# Minibinder mutations against a methylated-DNA-[protein]-cysteine S-methyltransferase domain

The target was a methylated-DNA-[protein]-cysteine S-methyltransferase DNA binding domain-containing protein from the Terrabacteria group.

Target sequence: MDSFFQRVFALVRQIPEGRVATYGQVARMIGEPRKARYVGFAVHQSPGVAGGVPCHRVVFKDGSLAPGFAFGGPEAQRTLLENEGVTFLPDGRVDMKACCWEA

Starting minibinder: DEVEKILKDAEKRLEYAKDIFAEAKKDAKAAGKDVEDLEDEAEDILEELVEMYDELKREAEKSGDVKAIEKLYKKFLKYKKKFMKKIDKMIQ

The predicted pose of the binder on its target:
């Protein structure tokens, strides 16, 4: 059986370019709905550890970006997401209605 | 520069380890799970990680020998991986 962290990274790899998922959504989809905080820990472990896992596609439920994200913080995360076609609301949050992954 | 990058990364990983361990202990206690052996093993590894970070700092200050620091850092990462395996088991 794959470990919790392995299951998180496997799911995150499936998030399509141009889409995002929330920490809670990832937790629910791997069958661990109460472990959203552990998803956060997995995402922040290291961007290089998982061989290019698109951890930048994981955001808060309200579309806000994580401070201290491994790629230099929320500005770098925003740039990566915009390059993939993710759109943002005027207040700097991801447009979750348009961009949240519906798996 | 390279030495400074290693020290900052090790510090970040150590703080991460402390944070996830505290969360895992809290959750196991709230769930009534008997994880005492895993907790003890994880605590022992965390103490080793703290000592290795202190050794990295001392080596950086005294010598600045990049190869020696990289060797110590590789050992630190190996123990961090062992620590995370214990955490993974605690949260299952």
């Amino acid at each position: 059986m794959d470990s919790f962290f392995q299951r998180v990274f496997a799911l995150v790899r499936q998030i399509p370019e141009g889409r995002v998922a929330t920490y809670g959504q990832v937790a629910r989809m791997i069958g661990e709905p109460r472990k959203a905080r552990y998803v956060g820990f997995a995402v922040h472990q290291s961007p290089g550890v998982a061989g290019g896992v698109p951890c930048h596609r994981v955001v808060f439920k309200d579309g806000s970006l994580a401070p201290g994200f491994a790629f230099g913080g929320p500005e770098a995360q925003r740039t990566l997401l915009e390059n993939e076609g993710v759109t943002f609301l005027p207040d700097g949050r991801v447009d979750m209605k348009a961009c949240c992954w519906e798996a | 520069d390279e030495v400074e990058k290693i020290l900052k990364d090790a510090e970040k990983r150590l703080e991460y380890a402390k944070d996830i361990f505290a969360e895992a202990k809290k959750d196991a206690k709230a769930a009534g799970k008997d994880v005492e052996d895993l907790e003890d093993e994880a605590e022992d590894i965390l103490e080793e990680l703290v000592e290795m970070y202190d050794e990295l700092k001392r080596e950086a200050e005294k010598s600045g020998d990049v190869k020696a620091i990289e060797k110590l850092y590789k050992k630190f990462l190996k123990y961090k991986k062992k620590f995370m395996k214990k955490i993974d088991k605690m949260i299952q």

All structures and binding outcomes here were computed, and none was tested by experiment.

## Around the target's Phe41 and Ser3

The first step changed binder Asp19 to Gln. Asp19, in helix 1, lay against target Phe41. The variant was predicted to bind about as tightly as the starting design, which remained the template. Gln19 touched the same ring, suggesting that this contact did not require a charge.

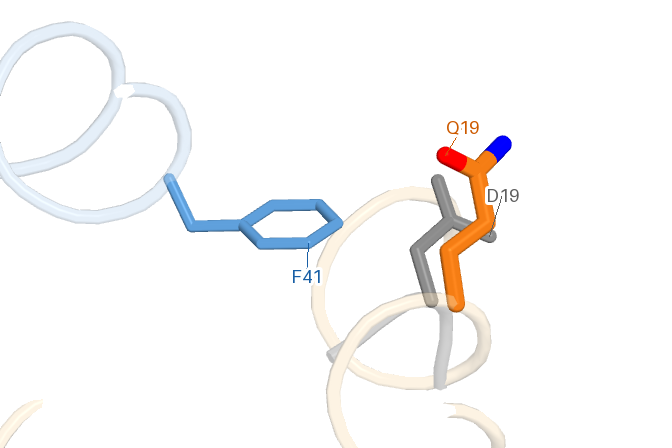
Asp19 to Gln beside target Phe41, with the old side chain gray, the new one orange and target residues blue. The close-ups each come from a single predicted structure, whose polar contacts are dashed; the text follows the consensus of the predictions, so the two can differ.

The next step paired Arg13 to Lys with Asp88 to Gly. Arg13, in helix 1, grazed target Gln45 and Ser46. Asp88, in helix 3, hydrogen-bonded to target Ser3 and the Phe4 backbone and touched Phe5. The modelled interface was plausibly about as stable as before, and the template stayed. The binder had docked differently, however, with Lys13 making no consistent contact and Gly88 brushing target Phe41 and Gln45. The tie therefore said little about either residue's role in the original pose.

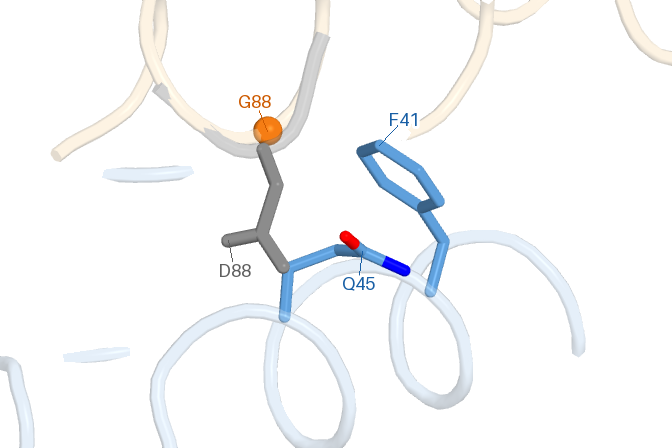
Asp88 to Gly with target Phe41 and Gln45, the old binder superposed on the new pose.

Asp88 to Val then replaced the same hydrogen-bonding residue on its own. This binder was predicted to bind more weakly and was dropped. It found no reliable pose, possibly because valine's side chain cannot accept hydrogen bonds.

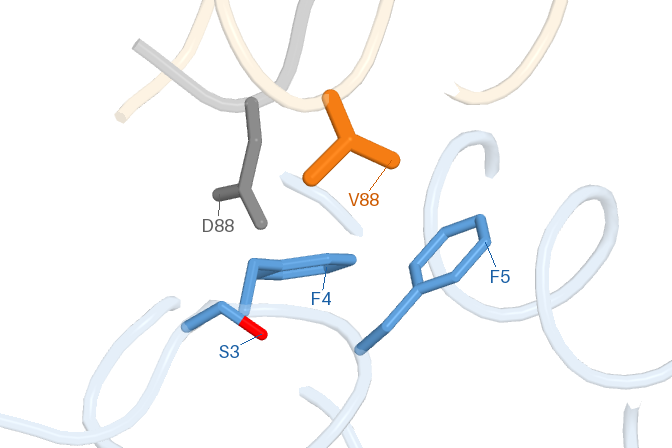
Asp88 to Val with target Ser3, Phe4 and Phe5.

Lys12 to His and Tyr16 to Glu came together in helix 1. Lys12 skimmed target Gly68, while Tyr16 rested on target Phe41, His44 and Gln45 and hydrogen-bonded to the Phe41 backbone. Compared with the template, the variant showed a large gain in predicted affinity and replaced it. His12 met target Phe69, Glu16 retained only the Phe41 contact, and binder Gln92 reached target Ser3 and the Phe4 backbone. Removing the bulky tyrosine may have let the binder settle better, but neither mutation was tested alone.

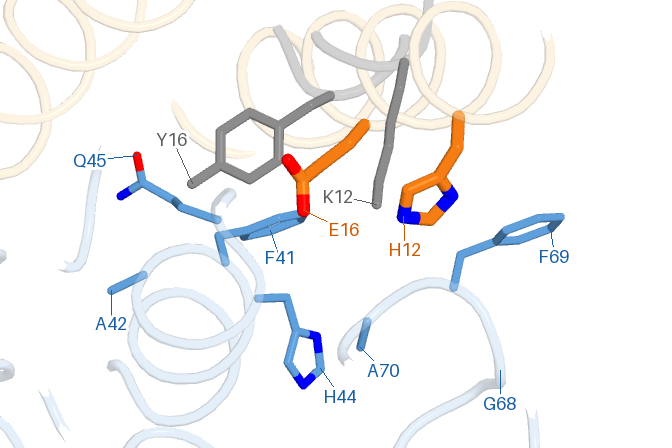
Tyr16 to Glu and Lys12 to His with target Phe41, His44, Gln45, Gly68 and Phe69.

## The target's Phe4, Phe5 and Tyr38

Ile91 to Phe enlarged a helix 3 residue that sat against target Phe4 and Tyr38, its backbone bonded to target Lys35. Predicted binding deteriorated sharply, and the mutation was discarded. Phe91 touched Phe4, Phe5 and Tyr38, but the Lys35 bond disappeared, and binder Ile20 and Ala24 lost contacts with Tyr38. The ring probably took up too much room, disturbing the fit of helix 1.

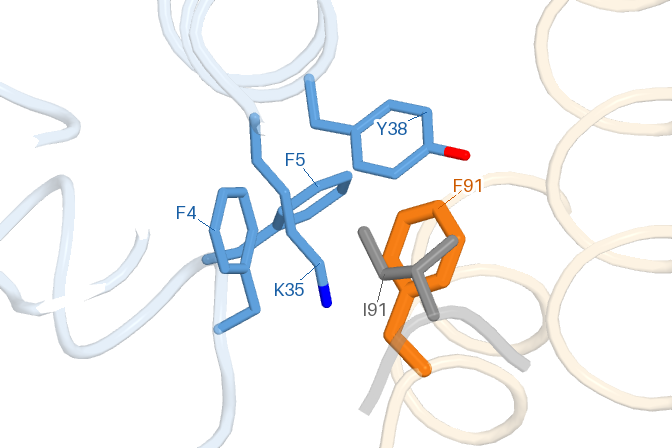
Ile91 to Phe with target Phe4, Phe5, Lys35 and Tyr38.

Asp88 to Tyr followed. In this template, Asp88 hydrogen-bonded to target Ser3 and the backbone of Phe4 and Phe5. The model indicated that the variant would likely bind far worse, so Asp88 stayed. Tyr88 lay against those residues without hydrogen-bonding to them. They sit at the start of a target helix, where exposed backbone NH groups suit a carboxylate, and an aromatic ring was apparently a poor substitute.

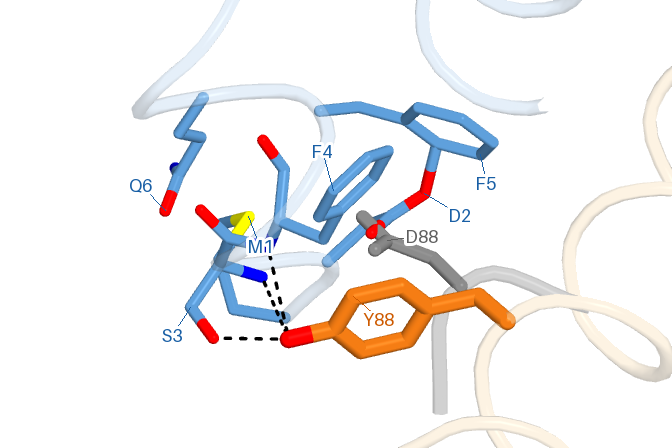
Asp88 to Tyr with the target's N-terminal residues, including Ser3, Phe4 and Phe5.

Ile20 to Val trimmed a helix 1 side chain lying on target Tyr38 and Phe41. The complex was predicted to be tighter, and the variant became the template. Val20 kept both aromatic contacts and added target Arg37, while binder Arg13 reached target Phe69. A smaller hydrophobic residue may have allowed the helix to sit closer.

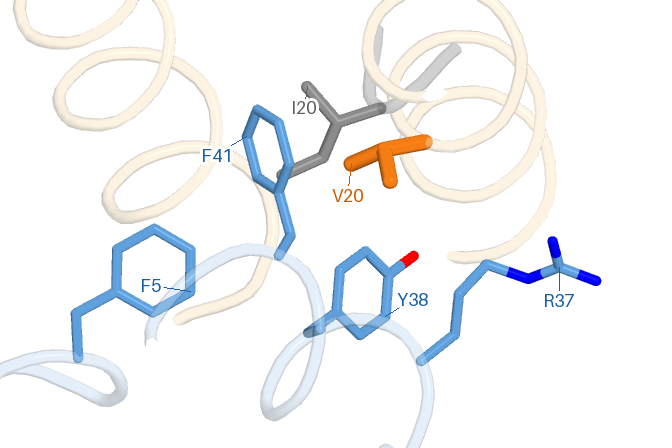
Ile20 to Val with target Phe5, Arg37, Tyr38 and Phe41.

## Helix 3 and the target's Gln45

Lys80 to Met altered a helix 3 residue that only brushed target Phe41 and His44. The modelled interface was plausibly more stable, and Met80 was carried forward. It settled against target Gln45, and binder Arg13 formed hydrogen bonds with that glutamine, although His12 and Arg13 left target Phe69. Methionine is flexible like lysine but uncharged, which probably made it easier to bury here.

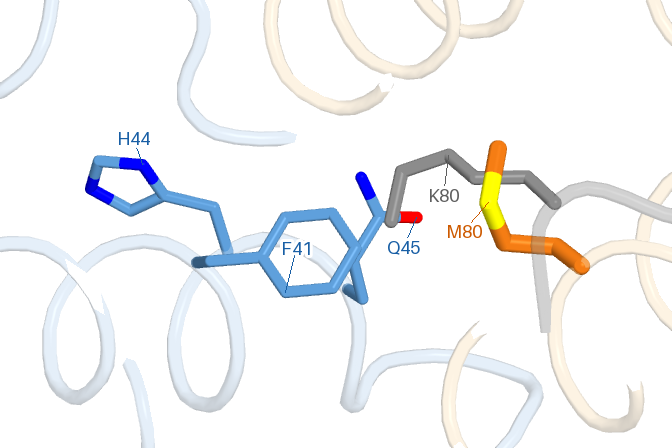
Lys80 to Met with target Phe41, His44 and Gln45.

Met80 to Tyr was combined with Asp88 to Tyr, replacing the residues that met target Gln45 and the Ser3 to Phe5 stretch. The binder was predicted to bind much more weakly and was set aside. Tyr80 shifted to target Phe41, Tyr88 again made no hydrogen bonds, and binder Arg13 lost its bonds to Gln45. Since Tyr88 alone had already been very costly, the effect of Tyr80 remained unclear.

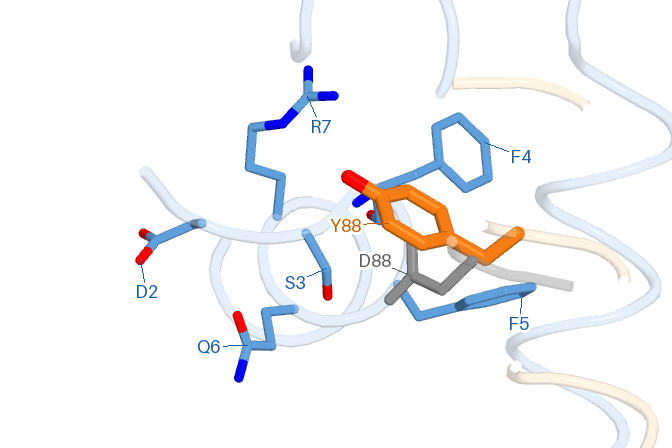
Asp88 to Tyr with target residues Asp2 through Arg7.

Ala17 to Lys came with Met84 to Asn. Ala17, in helix 1, scarcely reached target Phe41, whereas Met84, in helix 3, nestled among target Phe5, Phe41, Ala42 and Gln45. The variant showed a large loss of predicted affinity and was rejected. No dependable pose emerged. A long charged residue may not have fitted at 17, or a short polar one may have left the hydrophobic site at 84 unfilled.

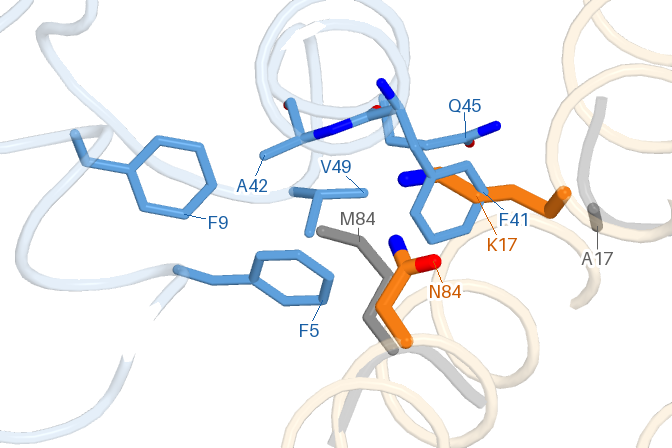
Met84 to Asn and Ala17 to Lys, overlaid on the earlier pose, with target Phe5, Phe41, Ala42 and Gln45.

## Polar contacts near the target's Tyr38 and N-terminus

Asp27 to Tyr replaced a helix 1 residue that hydrogen-bonded to target Tyr38. Predicted binding deteriorated, and the template was kept. Tyr27 leaned on target Lys35 instead, binder Ala24 no longer rested on Tyr38, and binder Asp19 lost a salt bridge to target Arg37. The small carboxylate was probably the better partner for the Tyr38 hydroxyl.

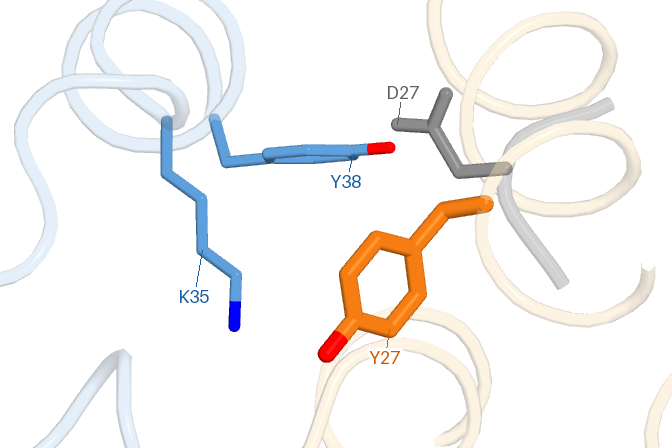
Asp27 to Tyr with target Lys35 and Tyr38.

Asp88 to Glu lengthened the side chain bonded to target Ser3 and the Phe4 and Phe5 backbone. The prediction was that this binder would likely bind worse, and it was not kept. Glu88 preserved those hydrogen bonds, but binder Ile87 and Ile91 came off Phe5, and the salt bridge from Asp19 to target Arg37 disappeared. The extra methylene may have held helix 3 farther out, suggesting that length mattered as well as charge.

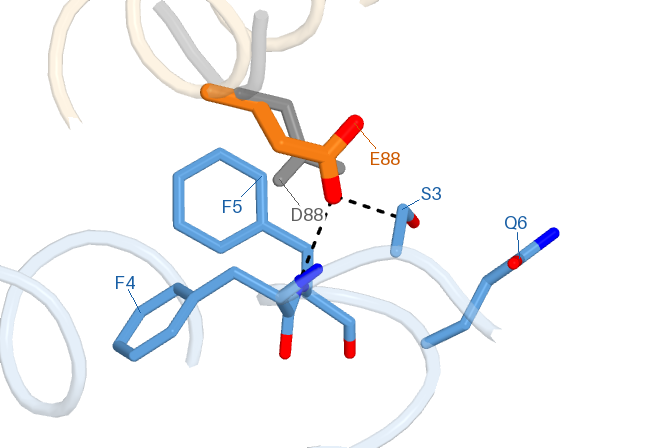
Asp88 to Glu with target Ser3, Phe4, Phe5 and Gln6.

Phe83 to Tyr was paired with Gln92 to Val. Phe83, in helix 3, touched target Phe41, and the C-terminal Gln92 grazed target Ser3, Phe4 and Arg7. The complex was predicted to be less tight, so neither mutation was adopted. Tyr83 still met Phe41, and the Val92 backbone bonded to target Lys35. Farther away, binder Arg13 lost contacts with target Gln45, which may have contributed, though the responsible mutation could not be identified.

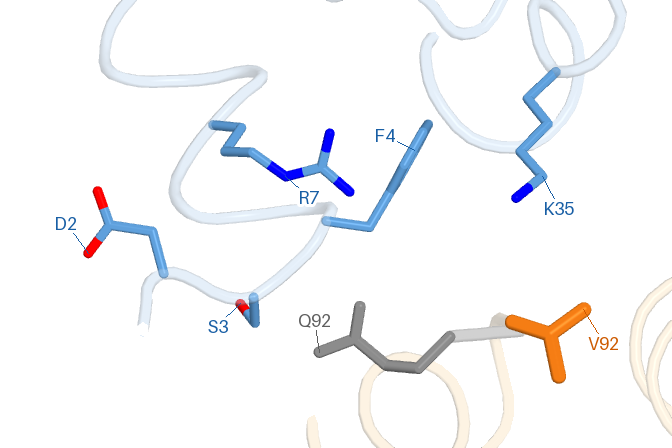
Gln92 to Val with target Ser3, Phe4, Arg7 and Lys35.

Glu23 to Ser shortened a helix 1 residue that formed a salt bridge with target Arg37 and bonded through its backbone to target Tyr38. The modelled interface was plausibly about as stable as before, and Glu23 stayed. Ser23 hydrogen-bonded to Arg37 and kept the Tyr38 bond, while Asp19 also lost its salt bridge. A neutral polar partner seemed sufficient for this arginine.

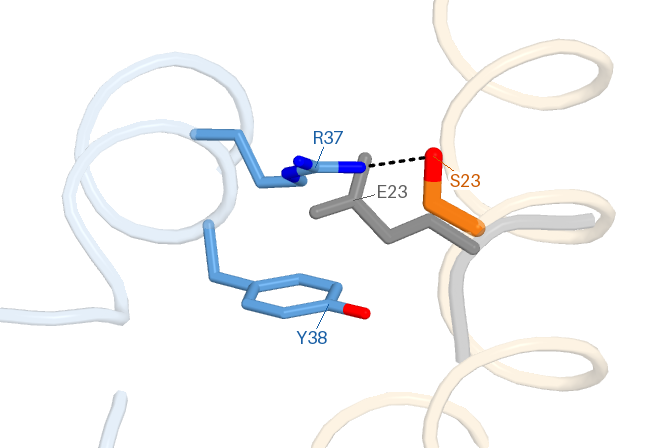
Glu23 to Ser with target Arg37 and Tyr38.

## The target's loop after Gln45

Leu77 to Phe changed a helix 3 residue resting on target Gly48 and Val49. The binder was predicted to bind about as strongly as before, leaving the template in place. Phe77 had no lasting target contact, while binder Asp9 and His12 picked up target Phe69. Either the leucine's contact was worth little or these gains offset its loss.

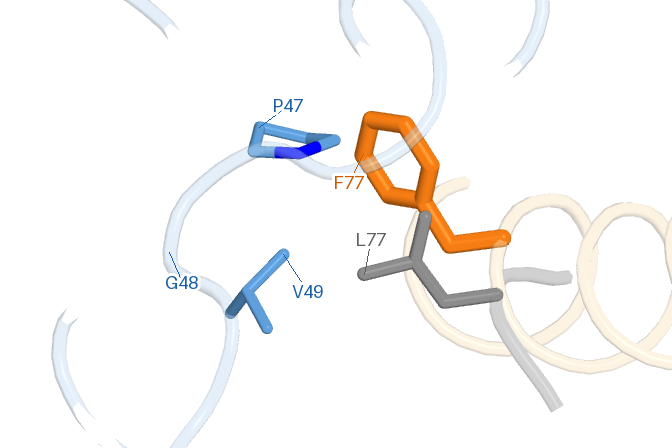
Leu77 to Phe with target Pro47, Gly48 and Val49.

Arg13 to Gln was tried with Asp88 to Glu. Arg13 hydrogen-bonded to target Gln45 and the Pro47 backbone, and Asp88 to target Ser3 and the adjoining backbone. The variant showed a loss of predicted affinity and was dropped. Gln13 bonded to Gln45 and the target His44 backbone but not to Pro47. Glu88 kept its hydrogen bonds, while binder Ile91 again left Phe5. Glu88 alone had also lowered predicted binding, so Gln13 could not be judged separately.

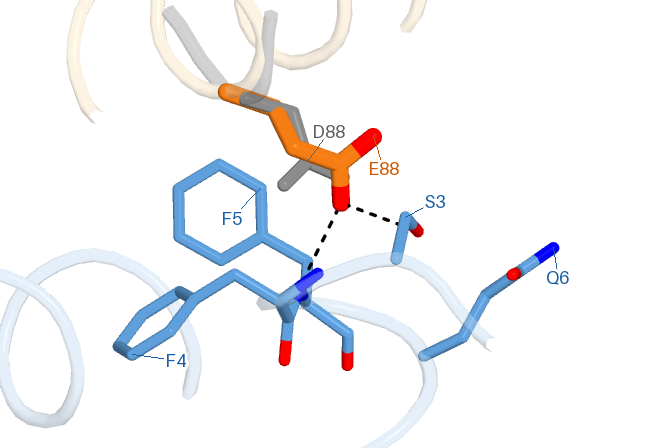
Asp88 to Glu with target Ser3 through Gln6.

Ala17 to Glu accompanied Leu77 to Lys. Ala17 lay at the edge of target Phe41, and Leu77 on target Gly48 and Val49. Predicted binding deteriorated greatly, and both mutations were discarded. The binder had no trustworthy pose. As with Lys17, a large charged residue had replaced the alanine, which hinted at limited room there, although each case included another mutation.

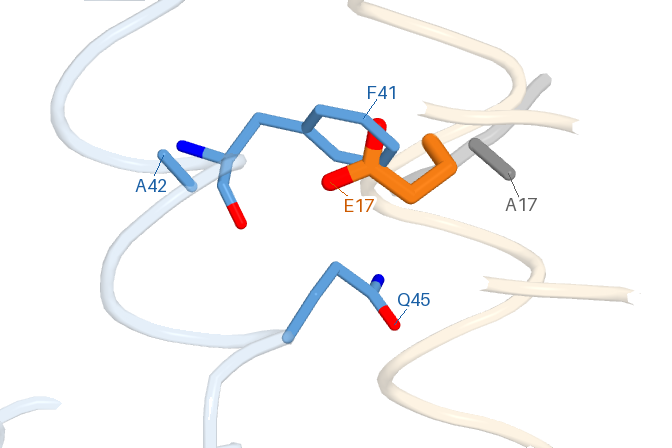
Ala17 to Glu, overlaid on the earlier pose, with target Phe41, Ala42 and Gln45.

Arg13 to Leu replaced the residue bonded to target Gln45 and Pro47, this time alone. The model indicated that the binder would likely bind worse, and Arg13 was retained. Leu13 touched Gln45 but made no hydrogen bonds, and binder Met80 lost its contact with that residue. In this pose, the loop's backbone carbonyls probably favored a long hydrogen-bond donor.

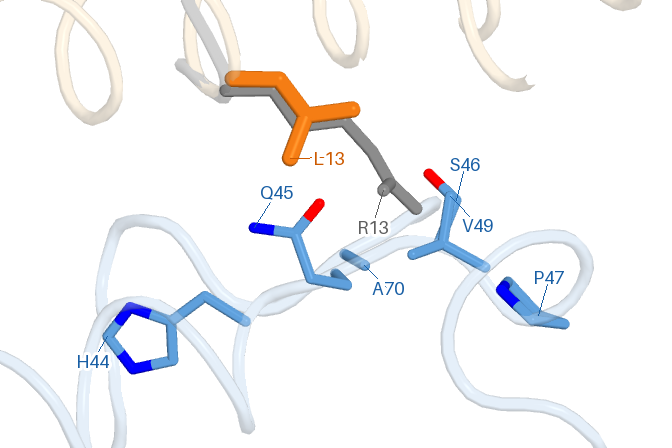
Arg13 to Leu with target His44, Gln45, Ser46 and Pro47.

## The interface as a whole

The best design carried Lys12 to His, Tyr16 to Glu, Ile20 to Val and Lys80 to Met. It had a confidently modelled interface and was predicted to bind far better than the starting minibinder.

Final sequence: DEVEKILKDAEHRLEEAKDVFAEAKKDAKAAGKDVEDLEDEAEDILEELVEMYDELKREAEKSGDVKAIEKLYKKFLKYMKKFMKKIDKMIQ

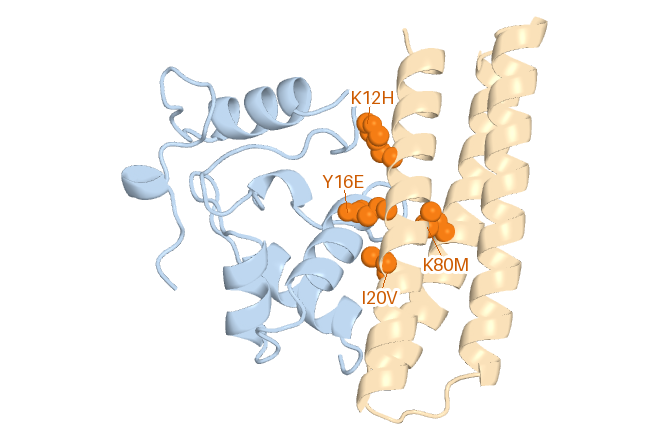
The final complex, with the target pale blue, the binder pale orange and side chains that differ from the start as orange spheres.

The predictions favored modestly sized hydrophobic side chains against the target's Phe4, Phe5, Tyr38 and Phe41, with valine at binder position 20 and isoleucine at 91. Methionine suited position 80 beside target Gln45. Met84, Ala17 and Phe83 also lay on the aromatic surface, though they were changed only in paired mutations. His12 near target Gly68 and Glu16, which finally hydrogen-bonded to target His44, were favored as a pair.

Among polar contacts, the predictions favored aspartate at binder position 88 for the start of the target's first helix, aspartate at 27 for target Tyr38, and arginine at 13 for target Gln45 and the following loop. Binder positions 19, 23 and 77 each tolerated the single substitution tried. The predictions argued against aromatic rings at 27, 88 and 91, against even a slightly longer acid at 88, against leucine at 13 and, less certainly, against large charged residues at 17.